Designing a minibinder for an XRCC1-like protein

How can a small helical protein fit a surface that mixes charges, polar groups and nonpolar patches? This site on a bilaterian DNA repair protein, XRCC1-like, offers arginines, a lysine and an aspartate alongside amides, exposed backbone, proline, leucine and alanine. A binder has to replace the water around the polar groups while covering the nonpolar ones.

Target sequence: MKKVTNHNVPFSKVMDKVVFVISGIQNPERRELREKALEMGAKYKADWDDSCTHLICAFVNTPKYLQVIAKKGRIVTKQWINDCHSRKKLLPWRK

Starting binder, 90 residues: MSEEALKLIEKLTKEAKKVAKRLLKEYGFDLESDEAHDVKEYVINLYVMAKMGGSKEAVAKKKERYKKLLKKQNPILVKIVDEAVKILFS

Predicted starting complex, target first:
Amino acid sequence: MKKVTNHNVPFSKVMDKVVFVISGIQNPERRELREKALEMGAKYKADWDDSCTHLICAFVNTPKYLQVIAKKGRIVTKQWINDCHSRKKLLPWRK
Amino acid sequence: MSEEALKLIEKLTKEAKKVAKRLLKEYGFDLESDEAHDVKEYVINLYVMAKMGGSKEAVAKKKERYKKLLKKQNPILVKIVDEAVKILFS
Repeated sequence: MKKVTNHNVPFSKVMDKVVFVISGIQNPERRELREKALEMGAKYKADWDDSCTHLICAFVNTPKYLQVIAKKGRIVTKQWINDCHSRKKLLPWRK
Repeated sequence: MSEEALKLIEKLTKEAKKVAKRLLKEYGFDLESDEAHDVKEYVINLYVMAKMGGSKEAVAKKKERYKKLLKKQNPILVKIVDEAVKILFS
């Protein structure tokens, strides 16, 4: 309860609880987004599994989007990653 | 979405992924590479869209968009997607 808050969290641990998949975004932007999230402590997965928490996606209603929604995963955009990185803190995923 | 629709999406995804992976291996691509990521994703999206009621026009338009993206990356990937679509839609 009195552990690290967003204000006290080291940059490398801002996304400690984030396990993410990326869809609909090509390189080099996909690599850049992945690296930013990894810097913040997130874990990358190539495919969605039960450990995953967030899908960074560019398009709605894709097969992966629909599967993630059905499993109550969190849909975010690349802007969420970029904003968390620039602000150096975990922003609300539901902007 | 219904549980039946979700099960169908999962089945079609597995079918598309299997064909895409086979072709990627045949052309010598690492299945964990960025190229493999894009090819698998595009083949899955096209197949699921077509089988779940996407119009022929919508599927063709999305295929053309994917081919443009892949051509910039590596034109051989366009060939793999074309072959995968032929196998899956035949």

All structures and changes in binding here come from a computer model that rates predicted interfaces, and none is measured. Every edit is made in the binder. Each variant is built on the running best, initially the starting design, and compared with it.

1. What does E10V+E41P do? Binder E10 grazes target Q67 and K71, while E41, in helix 2, packs against target S23 and hydrogen-bonds to the G24 backbone. Result: The variant is far inferior by the score, and the model cannot place it reliably. Proline removes the hydrogen-bonding side chain and probably distorts the helix, though the two edits are not separated.

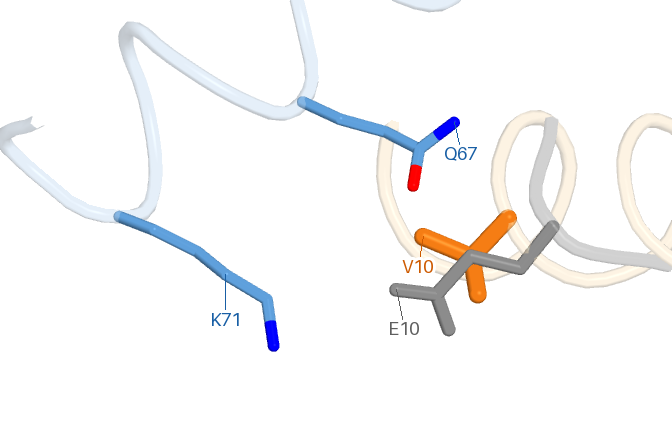
E10V is shown near target Q67 and K71, with the old side chain gray, the new one orange and target residues blue. Throughout, dashed lines are the polar contacts of just the one model drawn; the text counts only contacts that most of the models share.

2. How does E41R+N45H fare? Binder E41 meets target S23 and G24, and N45, a turn further along, brushes target T62 and P63. Result: By the score it is greatly inferior, again with no trustworthy bound structure. Arginine reverses the charge and cannot accept hydrogen bonds as glutamate does, a plausible cause, although histidine may contribute.

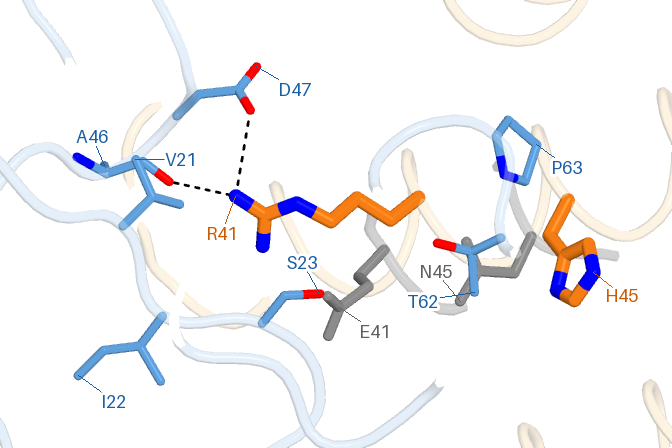
E41R+N45H is shown with target S23, D47, T62 and P63.

3. What follows from D38E+I44F? In binder helix 2, D38 forms a salt bridge with target R30, and I44 packs against target P63. Result: The pair is far inferior by the score. E38 rests on target Q26 instead of pairing with R30, F44 still meets P63, and binder E41 loses its bond to target G24. The larger side chains may shift the helix against the site.

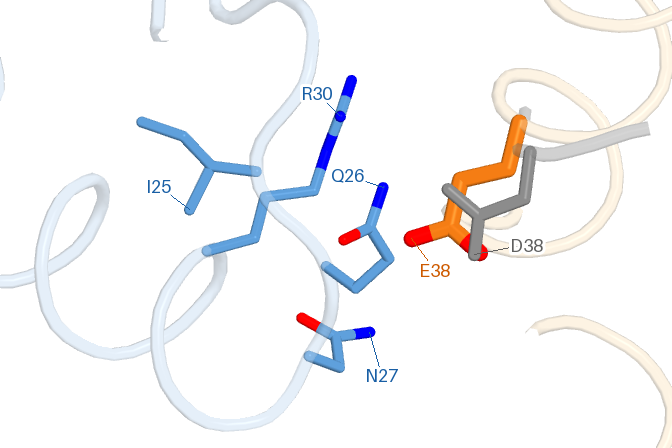
D38E is shown with target Q26, N27 and R30.

4. What is the effect of I44R+R65N? Binder I44 lies against target P63, and R65, in helix 3, only skims target F59. Result: This variant is inferior by the score, by a wide margin. R44 keeps the P63 contact and hydrogen-bonds to target Q67, but sits near the positive target K64. N65 has no lasting contact, and binder H37 loses hold of target R30. Charge repulsion may outweigh the new bond.

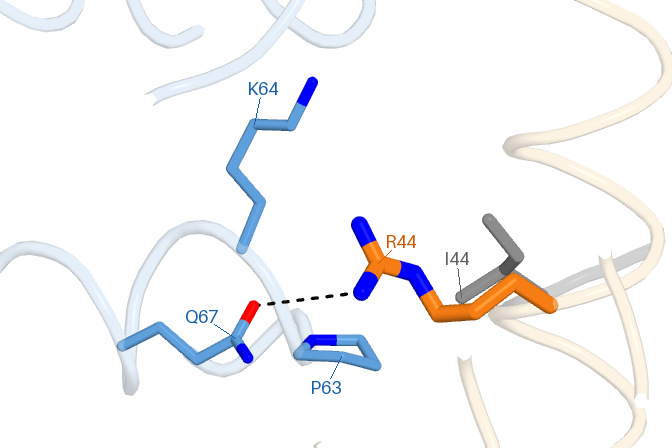
I44R is shown with target P63, K64 and Q67.

5. How does M1P+Q73E compare? Binder M1, at the chain's tip, packs against target L66, while Q73 in helix 3 makes no persistent target contact. Result: It is superior by the score and becomes the running best. P1 still covers L66, E73 stays off the target, and binder L6 loses contact with target Q67. The contacts do not explain the gain, and neither edit can claim it alone.

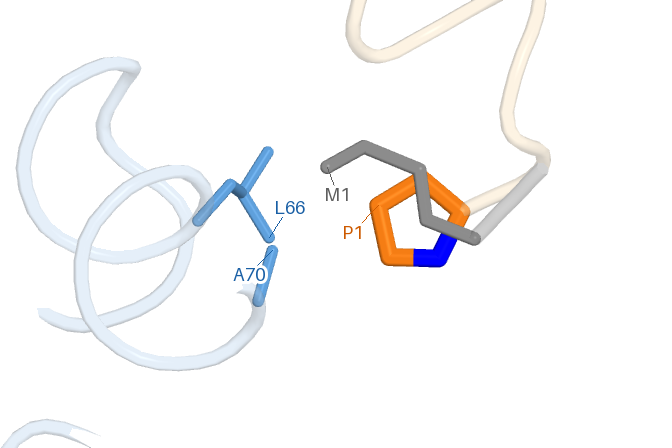
M1P is shown with target L66 and A70.

6. What happens with E10A? Binder E10, in helix 1, makes only glancing contact with target Q67. Result: The variant is about level by the score and is not kept. A10 also grazes Q67. Elsewhere, binder K40 gains a salt bridge to target D47 and I9 leaves target L66. The glutamate seems dispensable at this edge.

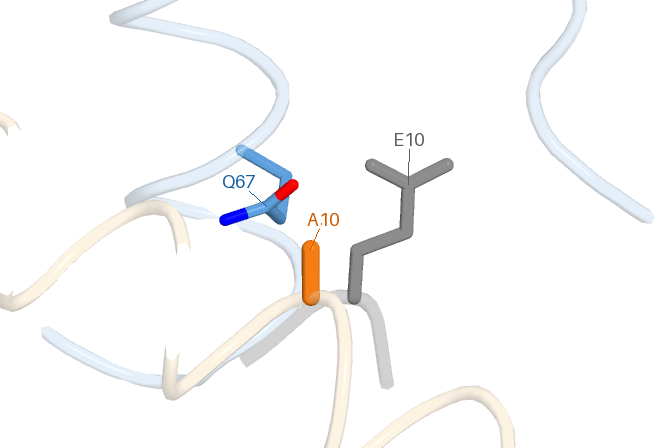
E10A is shown with target Q67.

7. What does K17E do? Binder K17, in helix 1, forms a salt bridge with target D47. Result: By the score the two designs are comparable, so the running best stands. E17 now puts a negative charge near D47 at no evident cost. The original pair may be exposed enough for water to screen its charges.

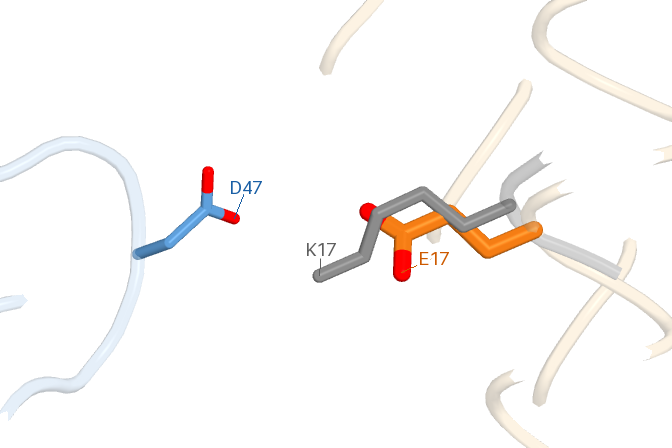
K17E is shown with target D47.

8. Does T13S matter? Binder T13, in helix 1, lightly touches target P63 and Q67. Result: The variant is superior by the score and is carried forward. S13 touches the same residues just as lightly. Binder E41 gains a hydrogen bond to target S23, and D34 gains packing on target R30 but loses its bond to that backbone and its salt bridge to R31. Binder I9 leaves target L66. Removing a methyl group may let the helices settle differently.

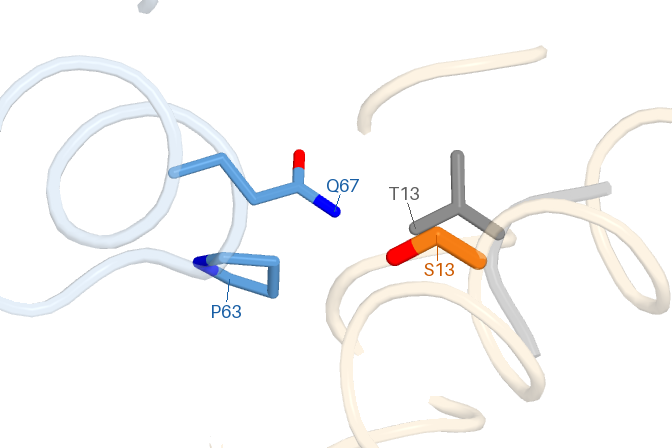
T13S is shown with target P63 and Q67.

9. What comes of E41D? Binder E41 now packs against target S23 and hydrogen-bonds to both it and the G24 backbone. Result: Aspartate is far inferior by the score. D41 gives up those contacts for a salt bridge with target K64, and binder H37 loses its bond to the target I22 backbone. The charge is unchanged, so glutamate's extra reach is probably what counts.

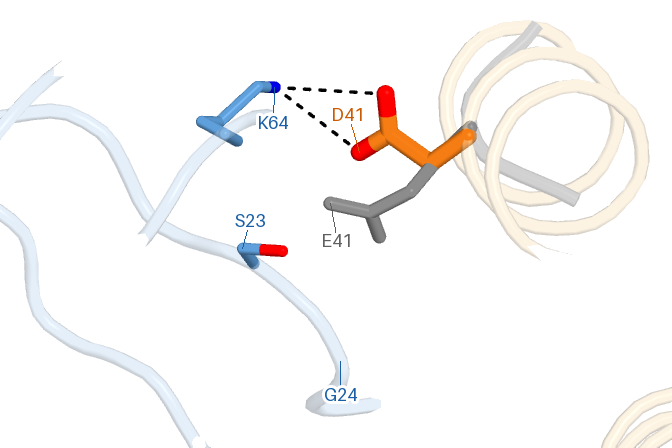
E41D is shown with target S23, G24 and K64.

10. How does Y42S perform? Binder Y42, in helix 2, hydrogen-bonds to target Q26. Result: The score rates it greatly inferior. S42 makes no stable target contact, and binder D34 stops packing on target R30. Serine keeps a hydroxyl but presumably cannot carry it as far as Q26.

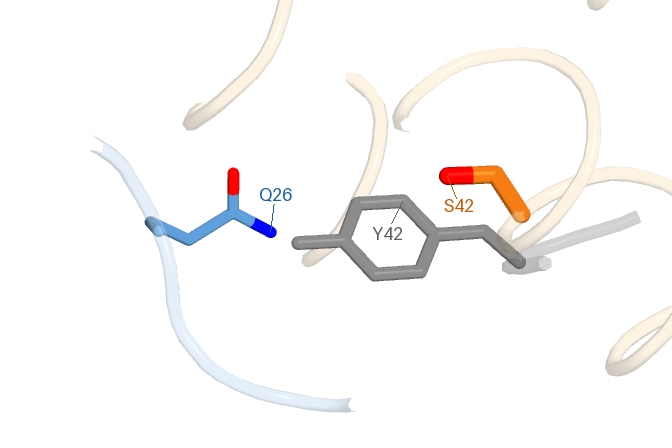
Y42S is shown with target Q26.

11. What about D34Q+I44V? Binder D34, in helix 2, hydrogen-bonds to target N27 and forms salt bridges with target R30 and R34, while I44 meets target P63. Result: The combination is far inferior by the score. Q34 packs on R30 and bonds to target Y44, but the salt bridges and the N27 bond are gone. V44 still touches P63. Losing the charge is the likelier cause, though it is not tested alone.

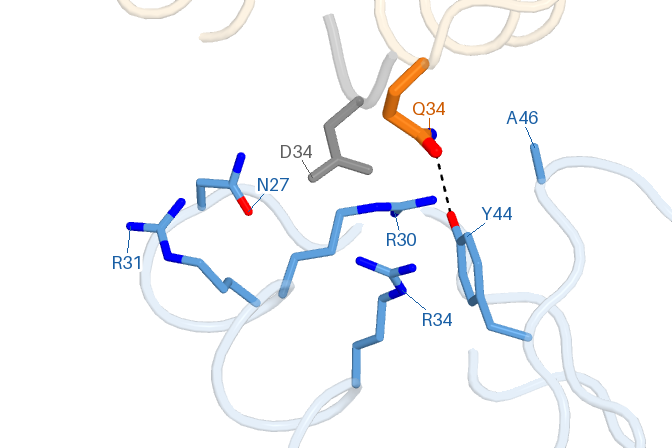
D34Q is shown with target N27, R30, R34 and Y44.

12. What does L69Q change? Binder L69, in helix 3, sits at the fringe of target Q26. Result: It is essentially tied by the score and is not adopted. Q69 remains just as marginal, suggesting that either side chain contributes little to the interface.

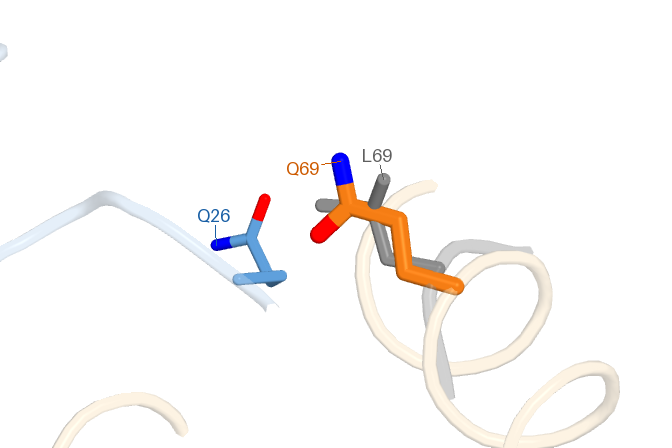
L69Q is shown with target Q26.

13. How does H37D turn out? Binder H37, in helix 2, packs against target R30 and hydrogen-bonds to it and to the target I22 backbone. Result: By the score this variant is far inferior. D37 forms a salt bridge with R30, as does binder D38, but the I22 bond disappears, along with binder E41's bond to target G24. Another acid among binder D34, D38 and E41 may crowd too much negative charge together.

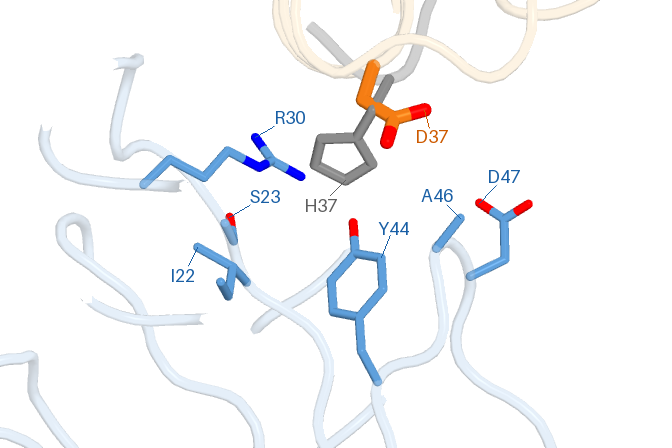
H37D is shown with target I22, S23, R30 and D47.

14. What is the outcome of K17S+E41R? Binder K17 by now only brushes target D47, while E41 holds target S23 and G24. Result: It is greatly inferior by the score, and no dependable complex is predicted. Position 17 tolerated a charge reversal earlier and both E41R variants lack a reliable placement, so suspicion falls on the arginine.

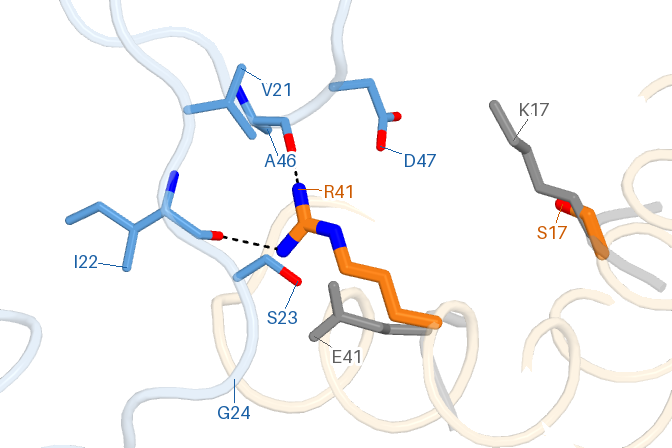
K17S+E41R is shown with target S23, G24 and D47.

15. How does Y42L+L69Y fare? Binder Y42 hydrogen-bonds to target Q26, which L69 only skirts. Result: The variant is inferior by the score. L42 has no lasting target contact, while Y69 packs on Q26 and bonds to the target N27 backbone. Binder D34 loses packing on target N27 and R30. A tyrosine on helix 3 may only partly make up for the one removed from helix 2.

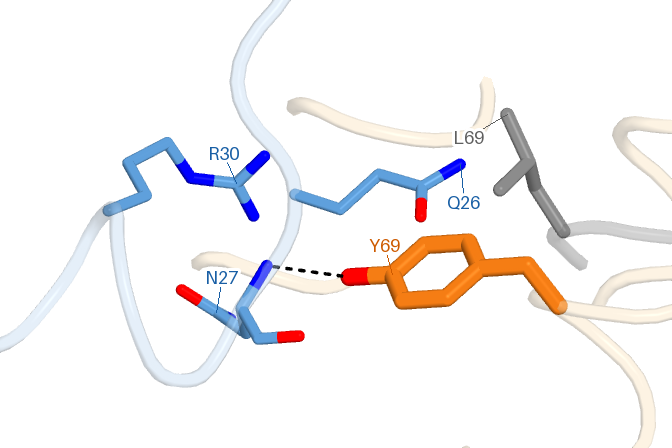
L69Y is shown with target Q26, N27 and R30.

16. What results from I9L+E41L? Binder I9, in helix 1, packs against target P63 and Q67, and E41 bonds to target S23 and G24. Result: The pair proves far inferior by the score. L9 keeps both contacts, but L41 scarcely meets S23 and G24. Leucine cannot hydrogen-bond through its side chain, which probably accounts for much of the loss.

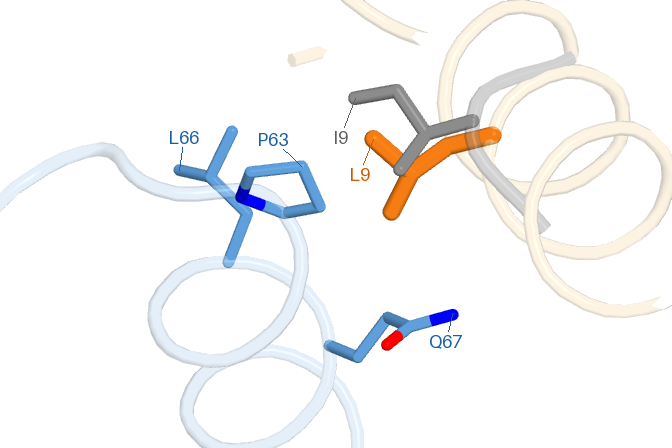
I9L is shown with target P63, L66 and Q67.

17. What does E32D+H37V do? Binder E32, in a loop, grazes target A46, while H37 engages target R30 and the I22 backbone. Result: This variant is superior by the score and takes over as the running best. D32 and V37 both pack on A46, although D32 lies near the like charge of target D47. Binder D34 regains its bond to the R30 backbone, and D38 pairs with R30. A compact, neutral residue at 37 may leave R30 to these acids, but the two edits share the credit.

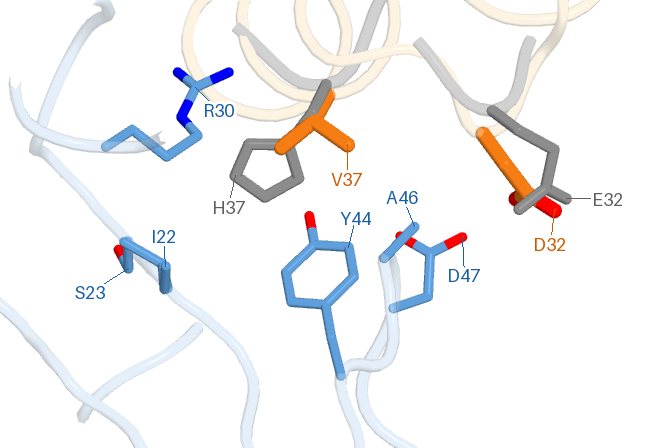
E32D+H37V is shown with target I22, R30, A46 and D47.

18. How does D34E+V37M compare? Binder D34 packs on target N27 and R30, bonds to N27 and the R30 backbone, and pairs with target R30 and R34. Binder V37 rests on target A46. Result: By the score it is inferior. E34 keeps the salt bridges and the N27 bond but loses the packing and the backbone bond, and M37 moves onto R30. Binder D32 leaves A46, and K40 loses its salt bridge to target D47. The longer side chains may hold this end of the helix away.

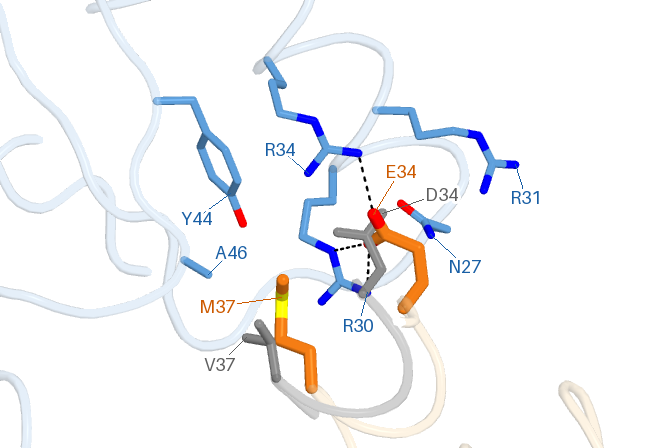
D34E+V37M is shown with target N27, R30, R34 and A46.

The overall best is variant 17, which carries M1P+T13S+E32D+H37V+Q73E. It is far superior to the start by the score, and its interface is predicted with confidence.

Final sequence: PSEEALKLIEKLSKEAKKVAKRLLKEYGFDLDSDEAVDVKEYVINLYVMAKMGGSKEAVAKKKERYKKLLKKENPILVKIVDEAVKILFS

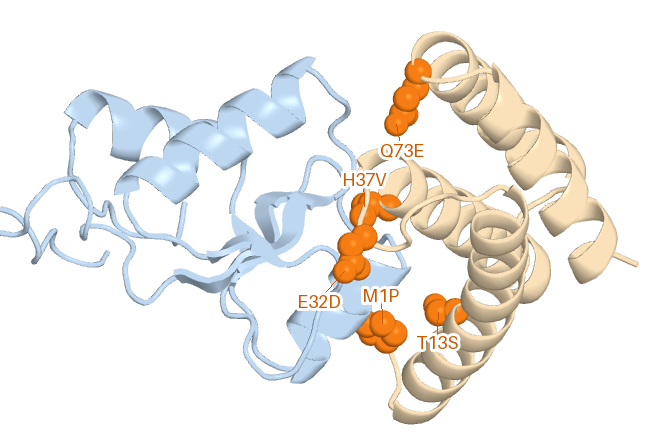
The final complex is shown with the target pale blue, the binder pale orange and the side chains that differ from the start as orange spheres.

The predictions favor an interface centered on binder helix 2. Position 41 needs glutamate to reach target S23 and the G24 backbone, and position 42 needs tyrosine for target Q26. Aspartates at 34 and 38 suit target R30, with D34 also serving N27 and R34. Valine at 37, together with D32, covers target A46. Binder I9, I44 and V48 supply nonpolar packing on target P63, while P1 and L6 cover target L66. Serine is preferred to threonine at binder position 13, and positions 10, 17 and 69 appear more forgiving.

For predicted binding, avoid replacing E41 or Y42 or putting an acid at 37. On the weaker evidence of paired edits, also avoid neutralizing D34, lengthening the acids at 34 and 38, or placing a bulky or positive side chain at 44. A new salt bridge is no guarantee of improvement here, since the model appears to favor side chains whose length and shape preserve the surrounding contacts.